The target was the competence/damage-inducible protein CinA domain from Actinomycetaceae.

Target sequence: MPVEEAVELIQQCSLNHVTVSVAESLTGGKLCSTLVDVPGVSAVLLGGVCTYDTKLKAQILGVDPSLLQSFGPVDRRVAIQMARGVCELTGSDLGIATTGVAGPGPQGLHPAGTVHVACVMGAVERHRLFHFMGDREAVRNQSVSAALSLAHDVLHFTRTDGND

Starting minibinder sequence: GLSKEEREFLTRQLQVLISDLKEIIYDLEDLLEKGGKGPDEIKQAIAEIKITIEFIKKVIEKLQ

A model of the two together, with the target as the first chain:
Amino acid sequence: MPVEEAVELIQQCSLNHVTVSVAESLTGGKLCSTLVDVPGVSAVLLGGVCTYDTKLKAQILGVDPSLLQSFGPVDRRVAIQMARGVCELTGSDLGIATTGVAGPGPQGLHPAGTVHVACVMGAVERHRLFHFMGDREAVRNQSVSAALSLAHDVLHFTRTDGND
Amino acid sequence: GLSKEEREFLTRQLQVLISDLKEIIYDLEDLLEKGGKGPDEIKQAIAEIKITIEFIKKVIEKLQ
């Protein structure tokens, strides 16, 4: 059964003629797969990339290499650049990115559960930092849910800009 | 002394605090780029937060 949040996102994107692409790290393809589960998704989802290794964030998505060297992959600006990069790579209207520490161990000073989620659409950029609890799978699943929720927020804001 | 469980709990809380403090620095840096009032006060606040982060890092090391 498709996840309700994913069904709602795809329906709203379809109604508004918005295409979507995803840039994943810790979620490892779960976000893309969750969207693919929705019947009719081919009209909305252009694709996704999983830049799991840090260098691929620069090589594939154009994330600033000096940013990655100085701050690593678990960073607000990296998440935003991943989301924008996947839009540029695929031509989608909306880009959704996840990067963080699924666990069980930390990454540097970033404890397991530290996750940055970003969404971009045109001039709108949104980011959230989460501190999820639970094991590796719980963190990855919560990251997918948070990414879908943030994408809903960006889509709603863009549709109603100036009306809220 | 603190138990292993208590040290692990405190370490996680301090790491979360560092992450949140870094987000404040990003917000303050954005204010500087926009050229608003009080740039010297904003720069001072950023410097103080960075010092606080380094102090917290040292406390985390002691909890290990």

All structures and binding effects described here were predicted by computation, and none is an experimental finding.

## Mutant 1: V16S+D20R

V16S+D20R was predicted to bind far more weakly than the starting sequence, which remained the working design. On binder helix 1, V16 had packed against target H131 while D20 hydrogen-bonded to it. The mutant could not be placed reliably on the target. Losing nonpolar surface at 16 or introducing a long, positive side chain at 20 may have spoiled the fit around the histidine.

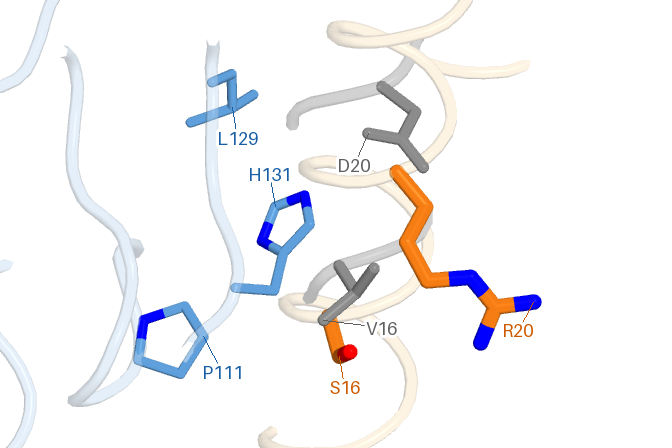
V16S+D20R is shown with old side chains in gray, new ones in orange, and target P111, L129 and H131 in blue. In every panel, a dashed line is a polar contact in that particular model; the discussion ignores those that don't recur across predictions.

## Mutant 2: E23D+K57L

The calculation strongly disfavored E23D+K57L, and the pair was dropped. Binder E23, on helix 1, had formed a salt bridge with target R76 and lain against L129, while K57, on helix 2, touched target L109. No dependable complex emerged. Aspartate keeps the charge but is a methylene shorter and may have lacked the reach, although K57L could also have been responsible.

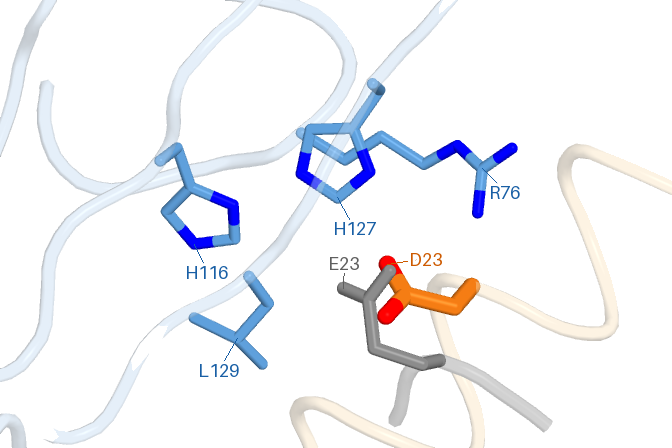
E23D is shown with target R76, H116, H127 and L129.

## Mutant 3: V16I+D20Y

Predicted binding was stronger with V16I+D20Y, which became the working design. Binder I16 still rested on target H131, and Y20 exchanged the aspartate's hydrogen bond for packing against target L129 and H131. Binder S19 picked up a hydrogen bond to H131. The histidine thus kept a polar partner while gaining nonpolar cover, a plausible benefit that could not be assigned to either substitution alone.

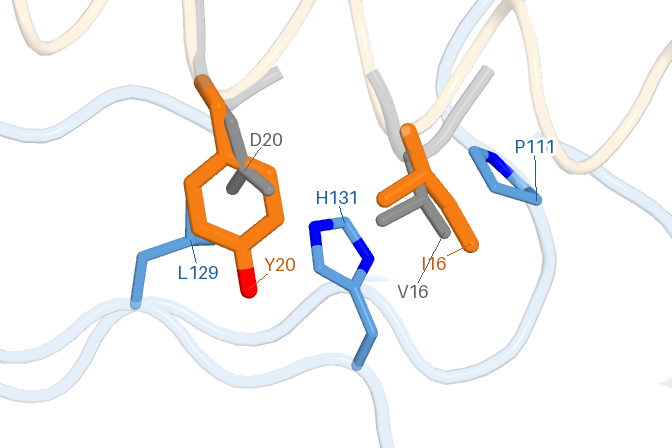
V16I+D20Y is shown beside target P111, L129 and H131.

## Mutant 4: I16V+K57Q

I16V+K57Q was predicted to bind more weakly than the working design and was not kept. Binder V16 still met target H131, and Q57 still met target L109, so the contacts did not explain the decline. The smaller side chain at 16 and the loss of charge at 57 were both possible causes.

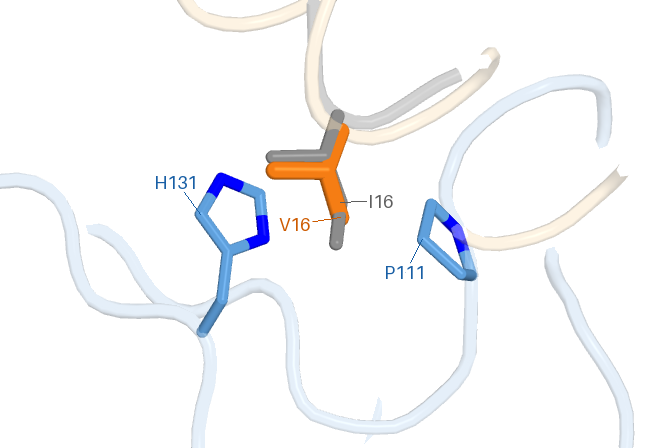
I16V appears next to target P111 and H131.

## Mutant 5: I16Y+S19H

With I16Y+S19H, predicted binding was much weaker, and the working design stood. Binder I16 and S19 had both engaged target H131, by packing and hydrogen bonding respectively. The mutant had no well-defined binding mode. Placing rings about a helical turn apart may have crowded the space around that histidine.

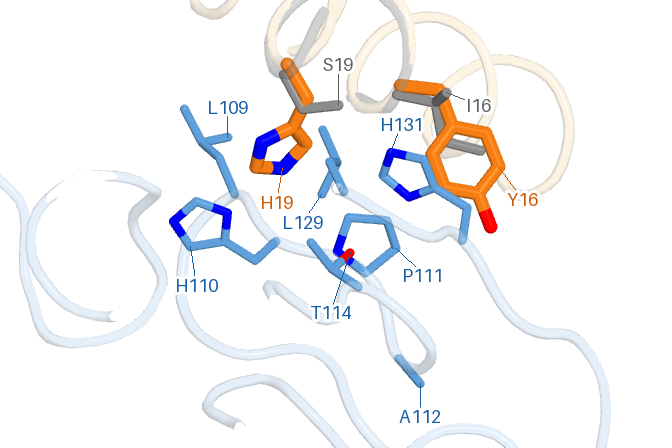
I16Y+S19H is laid onto the earlier design's pose, near target residues including P111, L129 and H131.

## Mutant 6: Q15I

The single substitution Q15I was strongly disfavored by the calculation and was set aside. On binder helix 1, Q15 had spanned target loop residues L109 and P111, whereas I15 reached only P111. Packing also disappeared between binder R12 and target P111, binder Y26 and target D75, and binder K57 and target L109. A shorter side chain branched next to the backbone probably fitted this loop poorly and unsettled the wider interface.

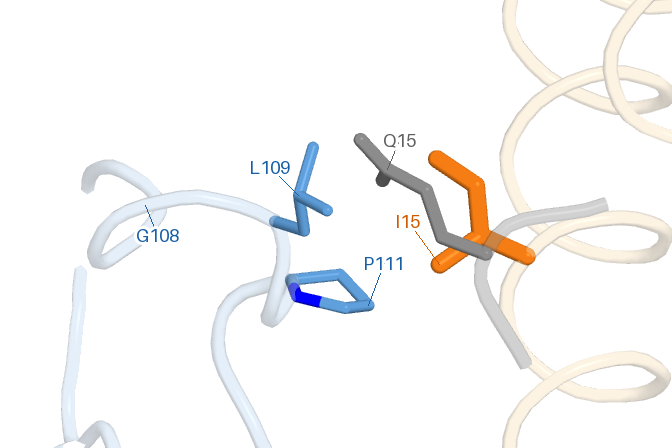
Q15I is shown with target G108, L109 and P111.

## Mutant 7: Q15H+E23R

Q15H+E23R gave far weaker predicted binding, so neither substitution was carried forward. It replaced both the glutamine lying against target L109 and P111 and the glutamate paired with target R76, and no reliable bound arrangement was found. Repulsion between binder R23 and target R76 was a likely contributor, but the effect of H15 could not be separated from it.

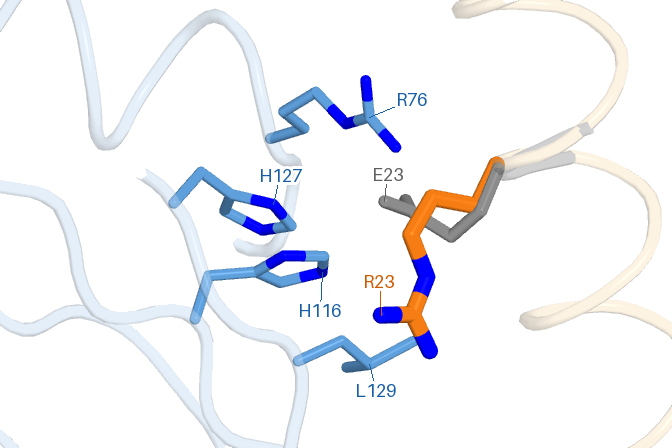
E23R is overlaid on the earlier design's pose with target R76, H116, H127 and L129.

## Mutant 8: Q15M+E61K

Q15M+E61K was predicted to bind more tightly, and both substitutions entered the working design. Binder M15 covered target L109 and P111 as glutamine had, while position 61, on helix 2, made no persistent target contact in either form. Methionine offers similar reach without a polar amide, which may have suited the leucine and proline better. An indirect effect of the charge reversal at 61 remained possible.

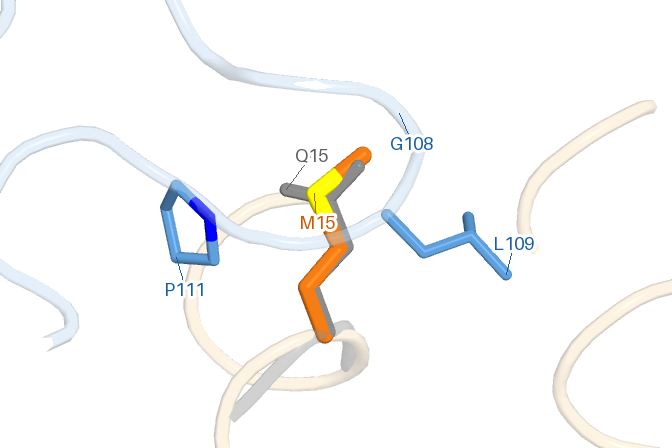
Q15M appears beside target G108, L109 and P111.

## Mutant 9: E23M+Y26K

Predicted binding became far weaker with E23M+Y26K, which was discarded. Binder E23 had held target R76 through a salt bridge and a backbone hydrogen bond. Binder Y26, a turn further along helix 1, had hydrogen-bonded to target D75 and lain across D75, R76 and R77. The mutant settled into no trustworthy position, perhaps because removing an acid and adding a lysine made a poor match for the target's adjacent arginines.

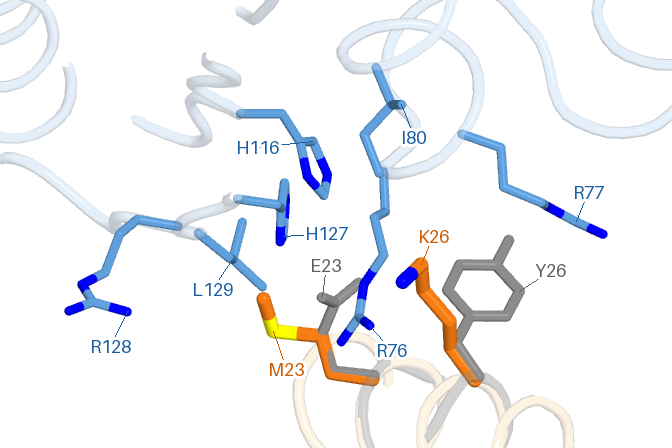
E23M+Y26K is laid onto the earlier design's pose, near target residues including R76, R77 and L129.

## Mutant 10: E23F

E23F on its own was heavily disfavored by the calculation, and glutamate stayed. Phenylalanine could in principle pack against target L129, but it cannot form a salt bridge with target R76, and no convincing complex was obtained. Together with the earlier substitutions at 23, this suggested that the site needed glutamate's combination of charge and length.

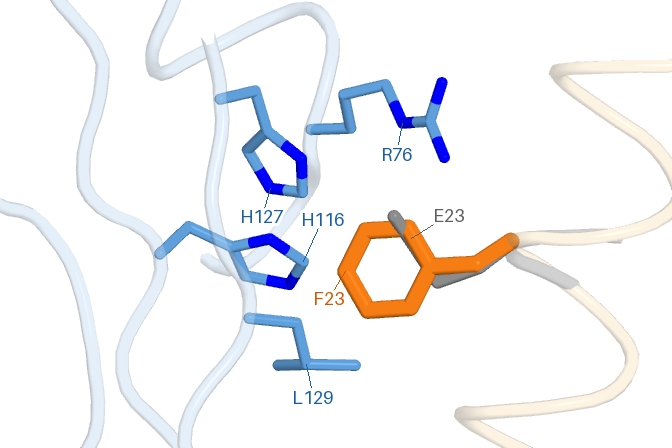
E23F is superimposed on the earlier design's pose with target R76, H116, H127 and L129.

## Mutant 11: M15L+Y26F

M15L+Y26F was predicted to bind more weakly and was not adopted. Binder L15 retained contact with target L109 and P111, although binder K57 came away from L109. F26 stayed against target R76 and R77 but lost both the hydrogen bond and the packing with D75. Either the missing hydroxyl or a poorer fit of branched leucine at the loop could have accounted for the result.

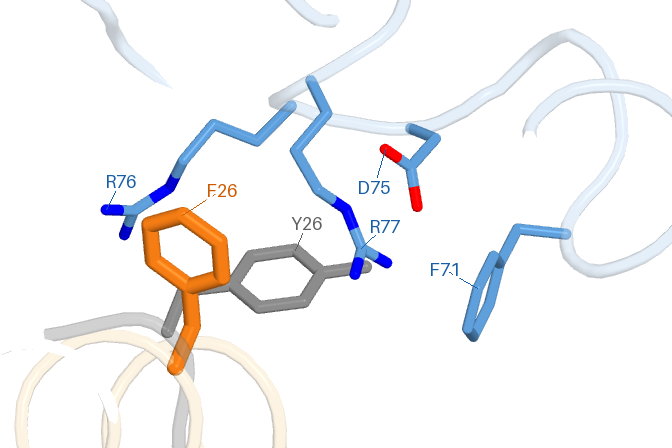
Y26F is shown among target F71, D75, R76 and R77.

## Mutant 12: D27W

The calculation disfavored D27W, leaving the working design unchanged. At this helix 1 position, a salt bridge to target R76 gave way to tryptophan packing on the same arginine. Binder Y26 also lost its hold on target D75, while binder R12 gained a hydrogen bond to the backbone of target F132. The new contacts apparently did not make up for the lost polar ones.

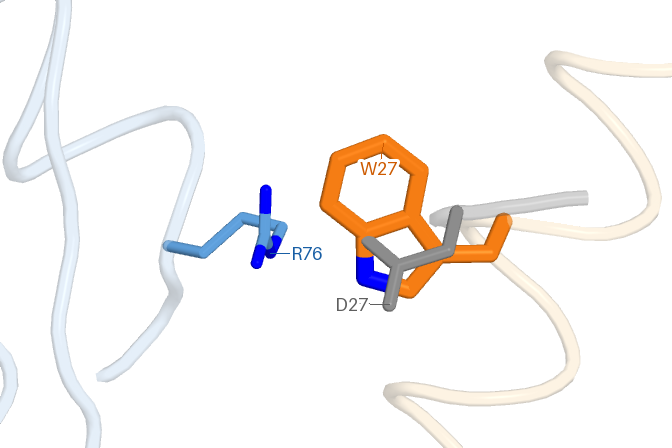
D27W is shown next to target R76.

## Mutant 13: S19L+D27Y

For S19L+D27Y, predicted binding was much weaker, and the pair was rejected. The substitutions removed the serine hydroxyl that bonded to target H131 and the carboxylate that paired with target R76. The binder's placement became uncertain. Added bulk and lost polar interactions were plausible causes at either site.

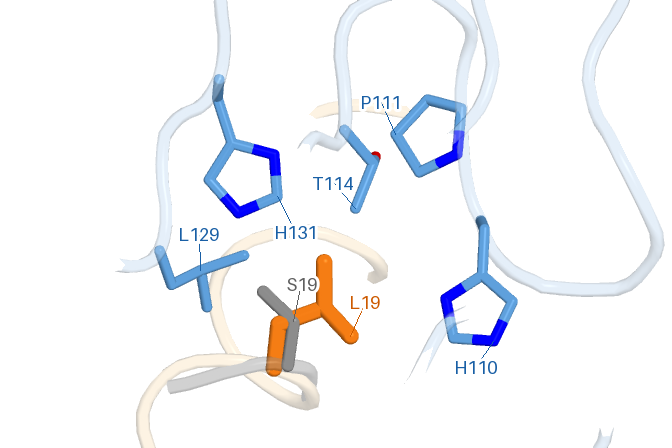
S19L is laid onto the earlier design's pose, near target residues including P111, L129 and H131.

## Mutant 14: S19A

S19A weakened predicted binding, so serine was retained. Alanine could not hydrogen-bond to target H131 and only grazed that residue and L129. Because the substitution removed just the hydroxyl, it supported a useful role for that hydrogen bond in the working design.

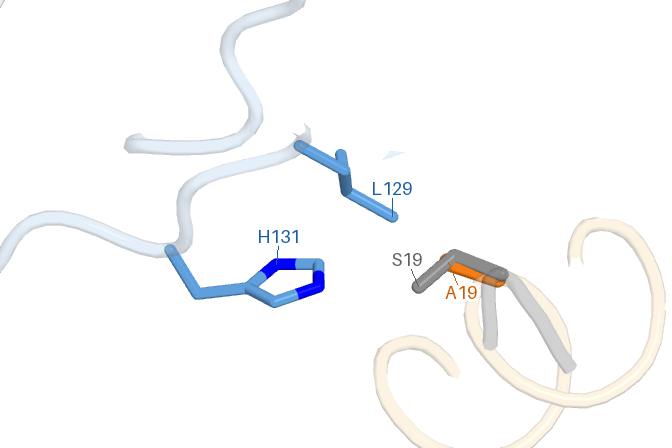
S19A appears with target L129 and H131.

## Mutant 15: Y20I+D27Q

Y20I+D27Q was predicted to bind far more weakly and went no further. Where binder Y20 had covered target L129 and H131, I20 merely brushed H131. Neutral Q27 made only glancing contact with target R76 in place of the salt bridge. Binder E23 also stopped packing against target R76, as did binder Y26 against target D75, suggesting that this stretch of helix 1 had loosened.

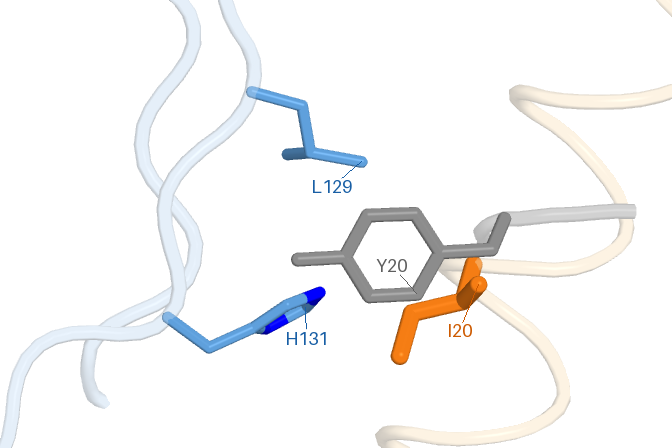
Y20I is shown beside target L129 and H131.

## Mutant 16: G1M+Y20D

G1M+Y20D left predicted binding about the same, and the working design was kept. The binder's N-terminal residue had no lasting target contact as glycine or methionine. D20 gave up the tyrosine's packing and hydrogen-bonded to target H131, while binder S19 lost its bond to that residue. The histidine appeared to accept either partner, which hinted that I16 had mattered to the gain in mutant 3.

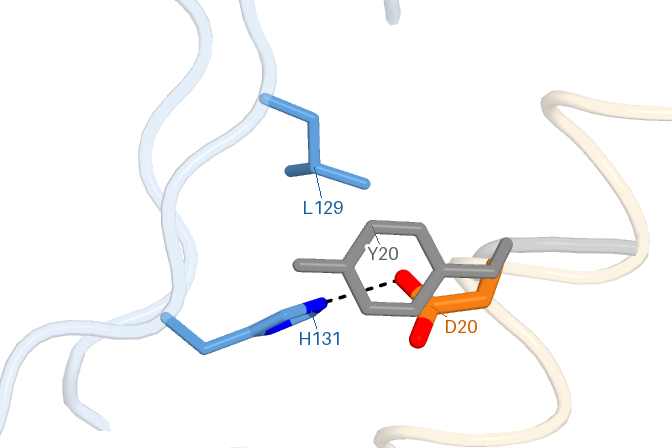
Y20D is shown with target L129 and H131.

## Mutant 17: I18L

I18L was favored by the calculation and joined the working design. On binder helix 1, I18 had made no consistent contact with the target, whereas L18 packed against target L109. Moving the branch one carbon farther from the backbone probably let a side chain of the same size reach this nonpolar loop residue.

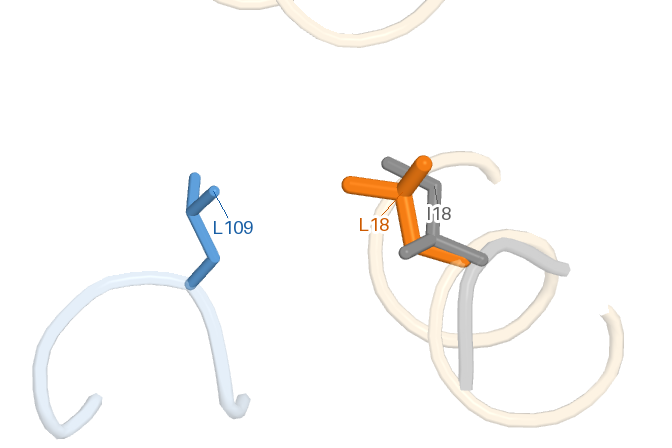
I18L appears next to target L109.

## Mutant 18: Y26W+E29L

Predicted binding was far weaker for Y26W+E29L, and neither substitution was kept. Binder W26 stayed on target R76 and R77 and reached F71, but lost the tyrosine's interactions with D75. Binder E29, on helix 1, had formed a salt bridge with target R77, whereas L29 found no stable partner. The lost polar contacts probably outweighed the new aromatic packing, though each substitution's share was unresolved.

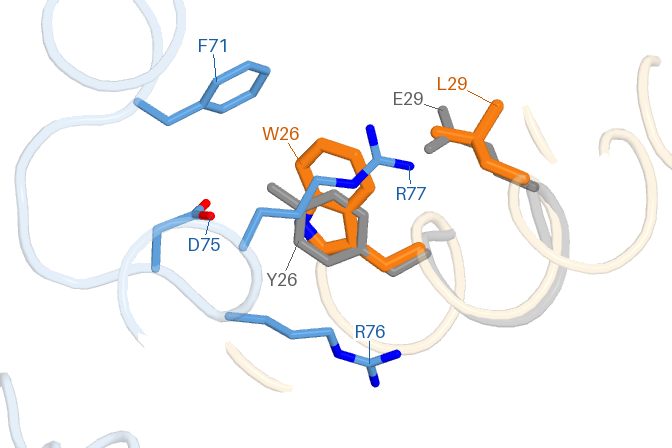
Y26W+E29L is shown with target F71, D75, R76 and R77.

## Final design

The best design in the series was mutant 17, which carried Q15M+V16I+I18L+D20Y+E61K and was predicted to bind far more tightly than the start.

Final sequence: GLSKEEREFLTRQLMILLSYLKEIIYDLEDLLEKGGKGPDEIKQAIAEIKITIEFIKKVIKKLQ

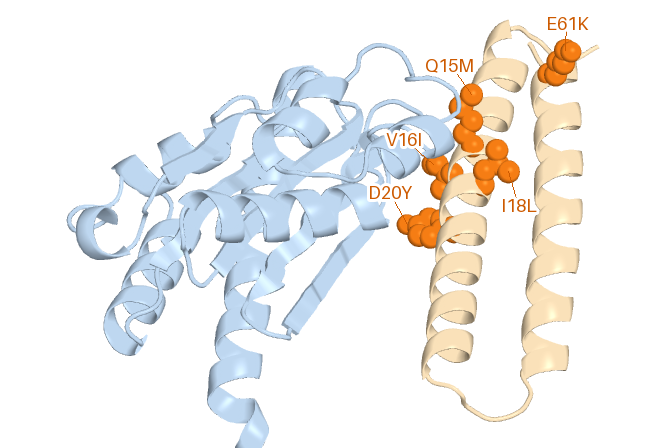
The whole final complex is shown with the target in pale blue, the binder in pale orange, and side chains that differ from the start as orange spheres.

## What the predictions favored

The predictions favored an interface carried mainly by binder helix 1. At the target's L109 and P111 loop, they preferred nonpolar side chains with enough reach: methionine at binder position 15 and leucine at 18, with isoleucine doing worse at both. Binder K57 and I60 added packing on L109 from helix 2, and binder R12 lay against P111 and hydrogen-bonded to the backbone of target A112.

Around target H131 and L129, the favored arrangement combined packing with a hydrogen bond to the histidine. It had isoleucine at binder position 16, a small polar serine at 19 and tyrosine at 20, where aspartate appeared to serve about as well.

At target D75, R76 and R77, the calculation favored complementary polar groups. Binder E23 and D27 paired with R76, E29 paired with R77, and Y26 lay over the arginines while hydrogen-bonding to D75.

The predictions argued against replacing those binder acids with neutral or positive residues, shortening E23, exchanging Y26 for another aromatic, or crowding positions 16 and 19. The evidence was most direct for Q15I, I18L, S19A, E23F and D27W, each tested alone, while the other preferences rested on paired substitutions.